User: The target is a thioredoxin family protein from Kangiella.

Target sequence: MPNREEIILYTTFGCHLCEQVEAMIFALNEKKNLTKTHEVIAFDIIDDEKILEEYRTTIPVLKNRTTNEKLFWPFTFEELEKWFYRS

Starting nanobody, numbered sequentially along the chain: QVQLQESGGGLVQAGGSLRLSCAASGRTLSNFTVGWFRQAPGKEREFVAAVASRSGSTYNADSVKGRFTISRDNAKNTVSLQMNSLKPEDTAVYYCAAYERRGGRILPNQYWGQGTQVTVSS

Computed backbone of the complex, before any changes:
Amino acid sequence: MPNREEIILYTTFGCHLCEQVEAMIFALNEKKNLTKTHEVIAFDIIDDEKILEEYRTTIPVLKNRTTNEKLFWPFTFEELEKWFYRS
Amino acid sequence: QVQLQESGGGLVQAGGSLRLSCAASGRTLSNFTVGWFRQAPGKEREFVAAVASRSGSTYNADSVKGRFTISRDNAKNTVSLQMNSLKPEDTAVYYCAAYERRGGRILPNQYWGQGTQVTVSS
């Protein structure tokens, strides 16, 4: 099976903007069949002290694990789509 | 397994309102993100609105911002879409869909209702 691009969504419990981004990803998957080419994993920043210190004030953040490219809130749905599918 | 059933569709004049409901059976929706999607004849299905699992945070498509409100009622195990200021271009079959995480992975399982027709006359 071809490797899907692994994407990390840095989040934590009670982060309303993080949940909004998760809903945007749901919408993107319906539009583009995202899960065919990407695997998105939610990572709770409280689970790692270094990650928490890095992201505590900036979540939600998306990171491509292979390229190390990041997308920080705020962004539009169009910006999110372009980030996942870099033309 | 969760089964979803939409209701509340119908014919309405432009400028009017409708309230759609998505009822779930089999499992509670409390751990699901639930969304509404719509499809007009000959067009691709498009996202309308979603409500997050536990927090109730919402996200609306730009085309319906300020006009549609999605809400969750965990006691009734339903999700509703209040549609105000309806336009002819809102005419479509509206579908309810739900997803939940598995092992941290987002979008491993999705469940879909059968749809309800909304027709907005000019």

Model: All structures and changes in binding here are predictions, not measurements.

User: What does the first trial do, with S to R at position 55 and G to I at position 56?

Model: The predicted effect is negative. In the binder's CDR2, S55 hydrogen-bonds to target E19, which G56 just grazes. The variant cannot be placed reliably, so crowding by the larger side chains is only a guess. The starting design remains the template.

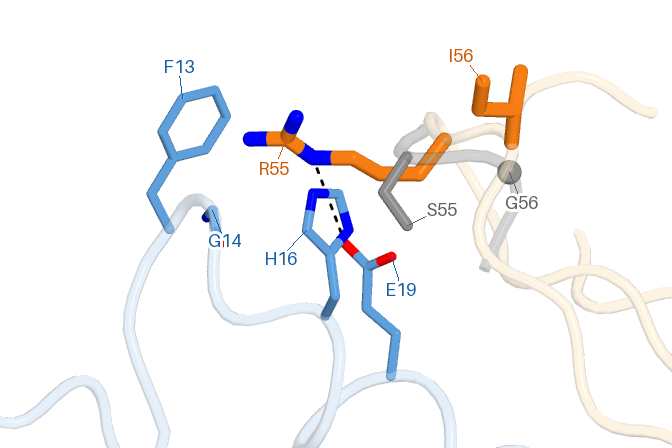
S to R at position 55 and G to I at position 56 near target H16 and E19, with old side chains gray, new ones orange and target residues blue. Throughout, dashed lines are the polar contacts of just the one model drawn; only those that persist from model to model count as bonds in the text.

User: What about S to P at position 53, R to I at position 54, S to T at position 55 and Y to L at position 99?

Model: Predicted affinity is much higher, and this becomes the template. Where R54 only brushes the target, I54 packs against its F13 and E19 and hydrogen-bonds to E19 through the backbone. Binder T55 settles against target G14, H16 and E19, bonding to E19 through both backbone and side chain. In CDR3, L99 keeps target F26 but loses tyrosine's hydrogen bond to E22. A snugger CDR2 may explain the gain, though no edit is isolated.

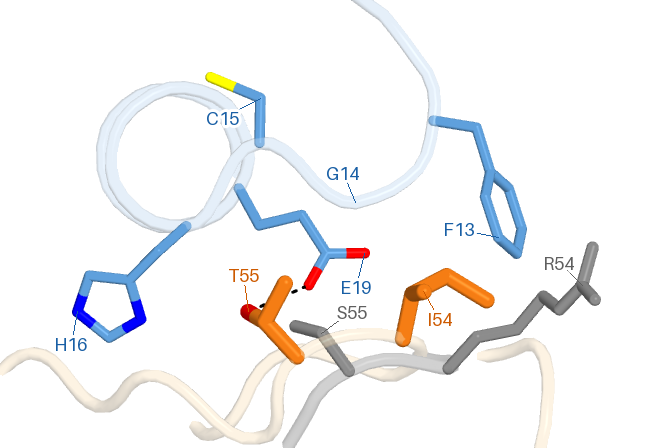
S to T at position 55 and R to I at position 54, beside target F13, H16 and E19.

User: And S to A at position 57?

Model: The edit is computed to be favorable and joins the template. Serine's hydrogen bond to the target's H16 backbone disappears, but alanine rests against H16, E19 and Q20. Broader packing, with no hydroxyl to strip of water, plausibly outweighs that bond.

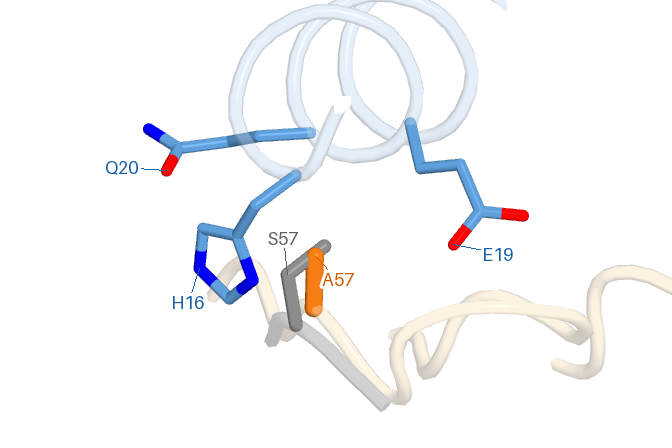
S to A at position 57, with target H16, E19 and Q20.

User: How do G to T at position 35 and T to H at position 58 fare?

Model: Predicted affinity is much lower, so the template stays. Binder T35 reaches target F26, while H58 finds no lasting partner. Meanwhile binder T33 loses F26, and I54 and A57 stop packing against target E19, suggesting that added bulk shifts the fit.

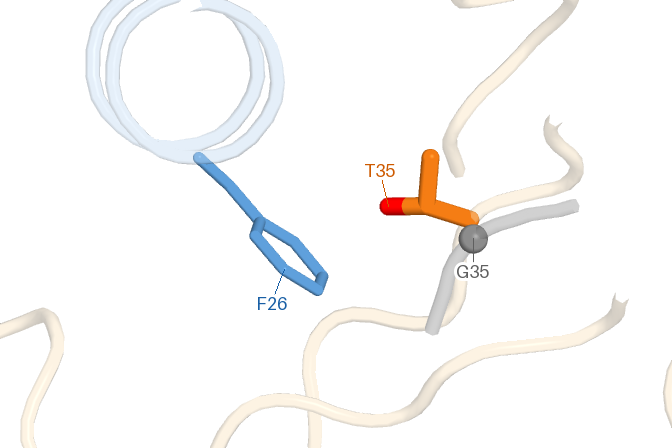
G to T at position 35, beside target F26.

User: What happens with T to L at position 33 and I to V at position 106?

Model: The predicted effect is positive, and both enter the template. In CDR1, L33 spans E22, A23 and F26 on the target's helix, where threonine meets only F26. Binder V106 gives up target I25 but retains the backbone hydrogen bond with V40. Leucine's wider nonpolar reach may help, but the two effects cannot be separated.

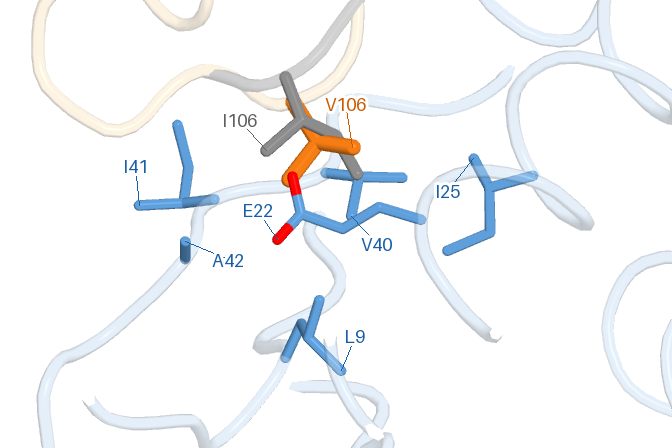
I to V at position 106, among target E22, I25, V40 and A42.

User: What of T to I at position 55, T to G at position 58, L to F at position 107 and Q to R at position 110?

Model: This set is computed to be strongly unfavorable and is dropped. Binder I55 lacks the hydroxyl that bonds to target E19, and F107 gains target F26 and V40 but loses L34. Binder R110 trades target F26 for a salt bridge with E30, while position 58 stays marginal. The new contacts apparently fail to repay the losses.

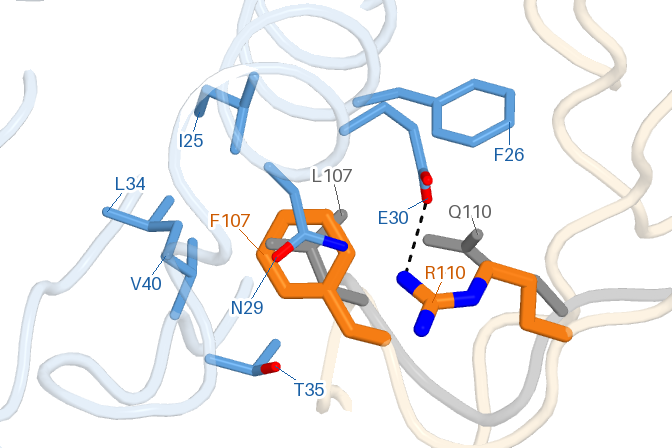
L to F at position 107 and Q to R at position 110, near target F26, E30 and L34.

User: And T to Y at position 55, A to V at position 98, L to I at position 99 and L to W at position 107?

Model: The predicted effect is strongly negative, leaving the template as it is. Binder Y55 bonds to the target's G14 backbone but loses threonine's side-chain bond to E19. Binder W107 exchanges target N29 for V40, I99 still meets target F26, and V98 has no stable contact. The large rings may fit poorly, though no single edit can be blamed.

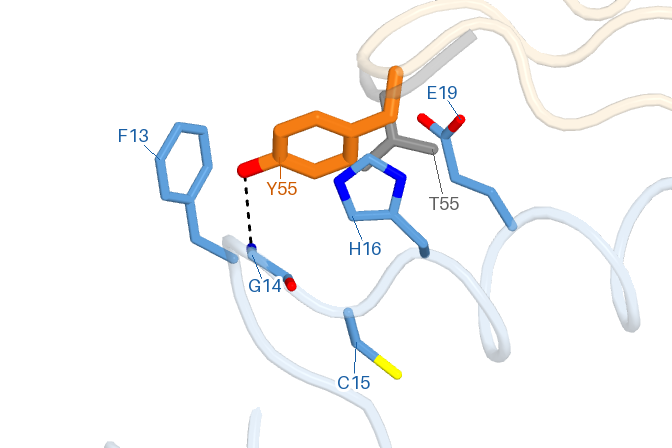
T to Y at position 55, beside target G14, H16 and E19.

User: What does L to F at position 107 do alone?

Model: Predicted affinity is lower, so leucine stays. The ring picks up target F26 but loses N29 and L34, and binder L33 and V106 both lose target E22. Phenylalanine seems to unsettle its neighbors' packing.

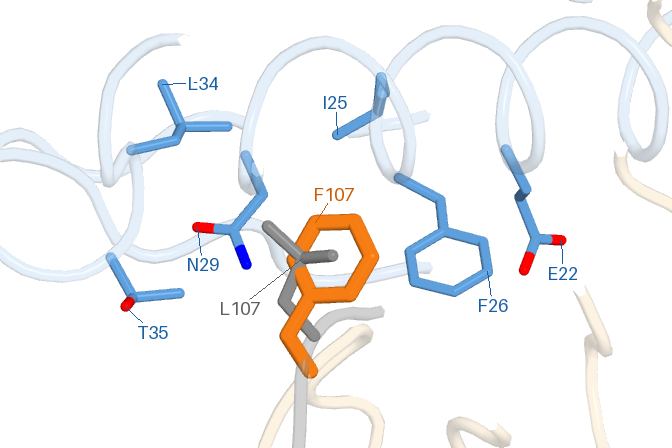
L to F at position 107, with target F26, N29 and L34.

User: How about R to E at position 105?

Model: Predicted affinity is essentially unchanged, and the template keeps arginine. R105 forms a salt bridge with target E39 but also lies near the target's positive R4. Glutamate makes only glancing contacts, so losing both attraction and repulsion may even out.

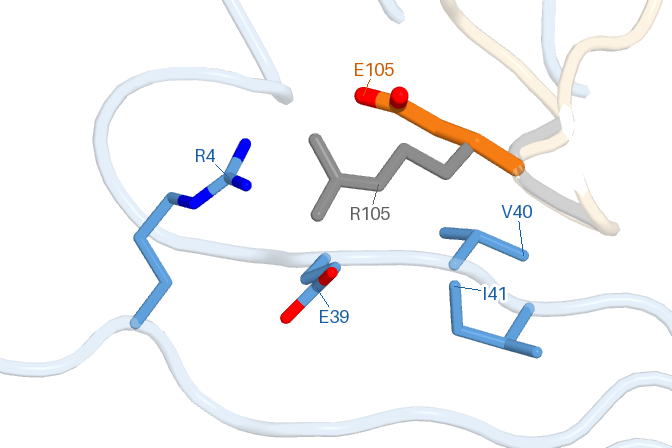
R to E at position 105, near target R4, E39 and I41.

User: And L to I at position 33?

Model: This is computed to be unfavorable and is not kept. Isoleucine holds target E22 and F26 but misses A23, and binder V106 loses E22. Since the two residues are isomers, shape probably matters: isoleucine branches closer to the backbone.

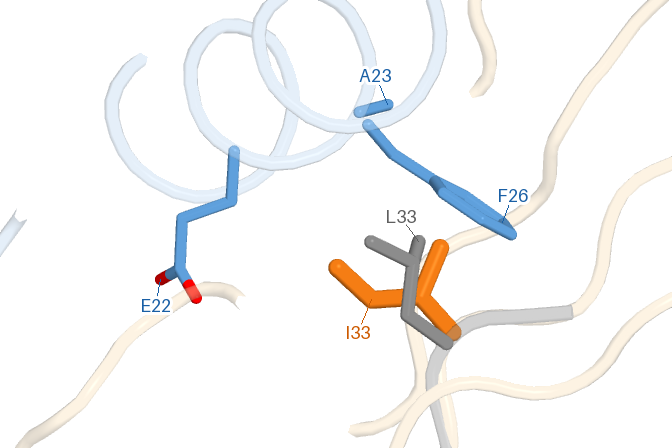
L to I at position 33, facing target E22, A23 and F26.

User: What comes of A to L at position 52, T to V at position 55, G to R at position 104 and V to A at position 106?

Model: Predicted affinity is far lower, and the template stands. Its A52 and T55 contact target E19, while its G104 and V106 pair backbone to backbone with target A42 and V40. The edits may disturb both anchors, but there is no trustworthy pose to show how.

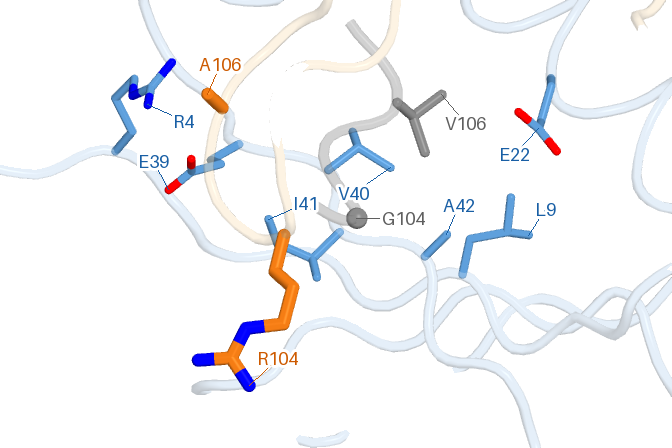
G to R at position 104 and V to A at position 106, laid onto the template's pose near target V40 and A42.

User: What about P to S at position 53, I to R at position 54, T to G at position 55 and P to V at position 108?

Model: A strongly negative predicted effect rules these out. Binder R54 loses isoleucine's packing against target F13 and E19, and G55 retains only a backbone bond to E19. Neither S53 nor V108 engages the target. This fits the idea that CDR2 packing matters.

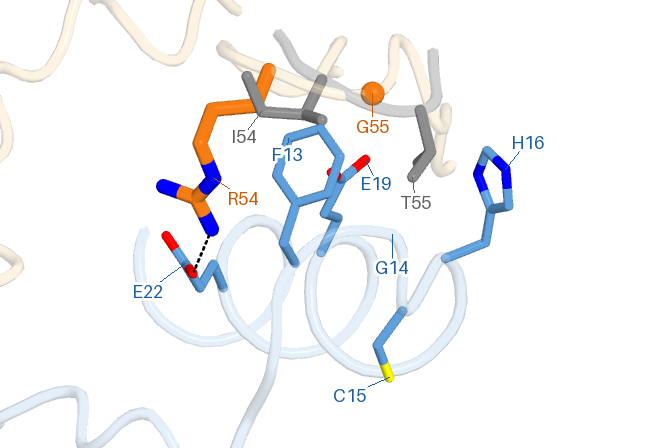
T to G at position 55 and I to R at position 54, by target F13, H16 and E19.

User: And G to A at position 56 with L to F at position 107?

Model: The pair is computed to be unfavorable and is set aside. Binder A56, like glycine, merely skims target E19, and F107 again loses target L34. Alanine shows no sign of compensating.

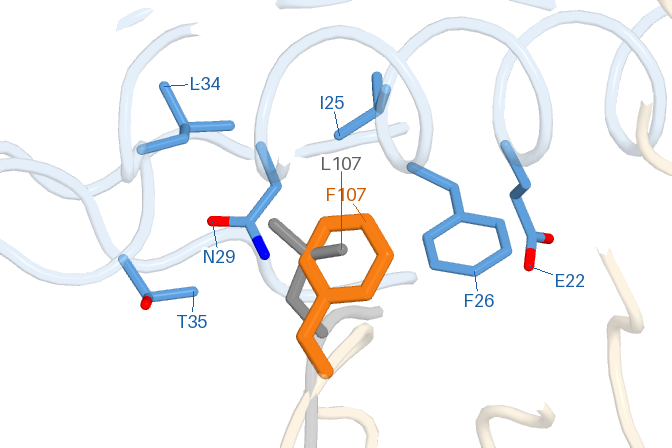
L to F at position 107, among target I25, F26 and L34.

User: How does a trial of A to G at position 50 and R to S at position 101 go?

Model: Predicted affinity is much lower, so neither carries forward. Binder A50 hardly reaches target A23, whereas R101 forms a salt bridge with target E22 and lies against A42. Losing that bridge is a plausible cause, but the variant's placement is uncertain and the edits come together.

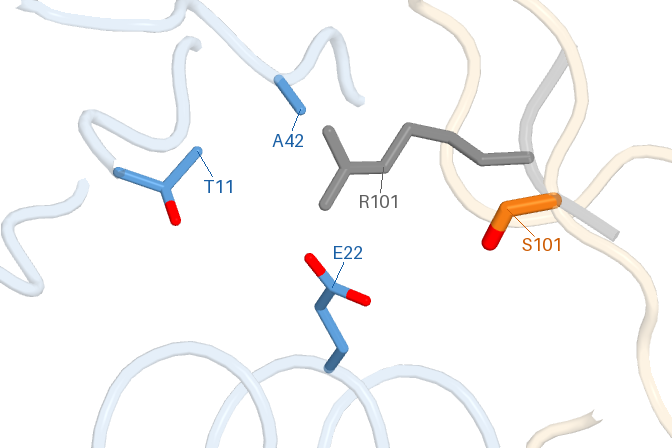
R to S at position 101, near target E22 and A42.

User: What about L to E at position 33 and P to R at position 53?

Model: They are computed to be highly unfavorable, and the template holds. Binder R53 gains salt bridges with target E19 and E22. Binder E33 bonds to the target's A23 backbone but puts a negative charge beside E22. Repulsion and the cost of burying charge may outweigh the new bonds.

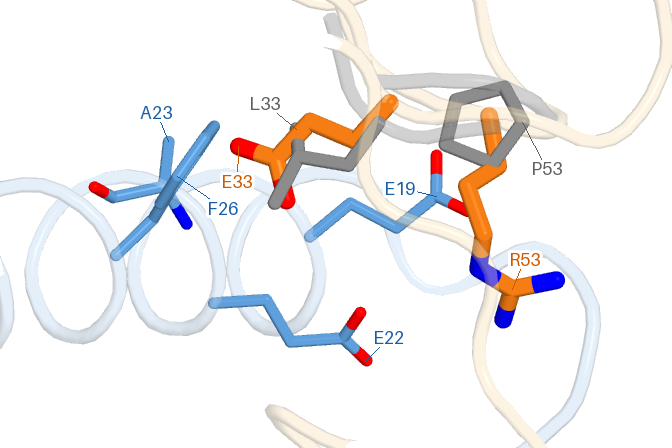
L to E at position 33 and P to R at position 53, facing target E19, E22 and A23.

User: And G to L at position 104 with L to M at position 107?

Model: The predicted effect is negative, so the template is unchanged. Binder L104 preserves the backbone bond with target A42, although R101 loses its packing there. Binder M107 swaps target L34 for F26. Either edit could be responsible.

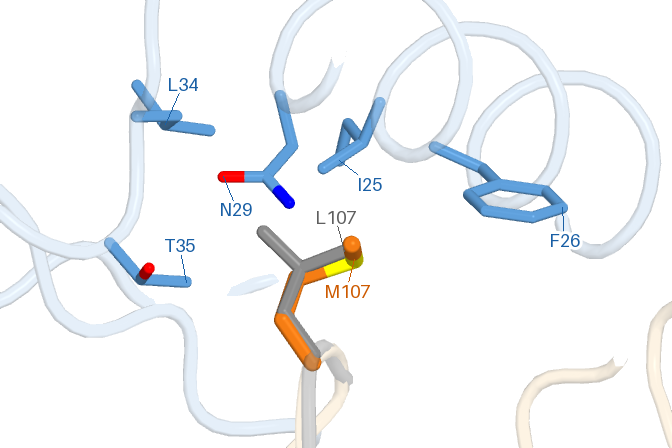
L to M at position 107, beside target F26, N29 and L34.

User: Which design is best overall?

Model: The template from the fifth trial, with far higher predicted affinity than the start and a confidently modelled interface. It carries L33, P53, I54, T55, A57, L99 and V106.

Final sequence: QVQLQESGGGLVQAGGSLRLSCAASGRTLSNFLVGWFRQAPGKEREFVAAVAPITGATYNADSVKGRFTISRDNAKNTVSLQMNSLKPEDTAVYYCAALERRGGRVLPNQYWGQGTQVTVSS

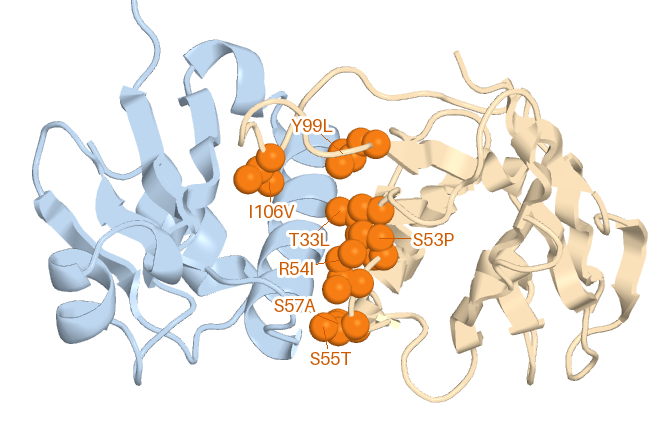
The final complex, with the target pale blue, the binder pale orange and side chains that differ from the start as orange spheres.

User: What does this target want from a binder?

Model: The predictions favor closely fitting, mostly nonpolar side chains. Single edits support leucine at position 33 against the target's E22, A23 and F26, alanine at position 57 beside its H16, and leucine at position 107, the only residue tried there that reaches both its N29 and L34.

Grouped edits suggest isoleucine at position 54 against target F13, threonine at position 55 bonding to target E19, leucine at position 99 on target F26, and arginine at position 101 paired with target E22. Binder G104 and V106 hold the target's strand through their backbones, framework F37, R45 and W112 meet target E30, and position 105 tolerates a charge reversal.

The predictions argue against aromatic rings at position 107, a negative charge at position 33, and bulk or loss of the hydroxyl at position 55. Extra salt bridges do not appear to make up for a disturbed fit.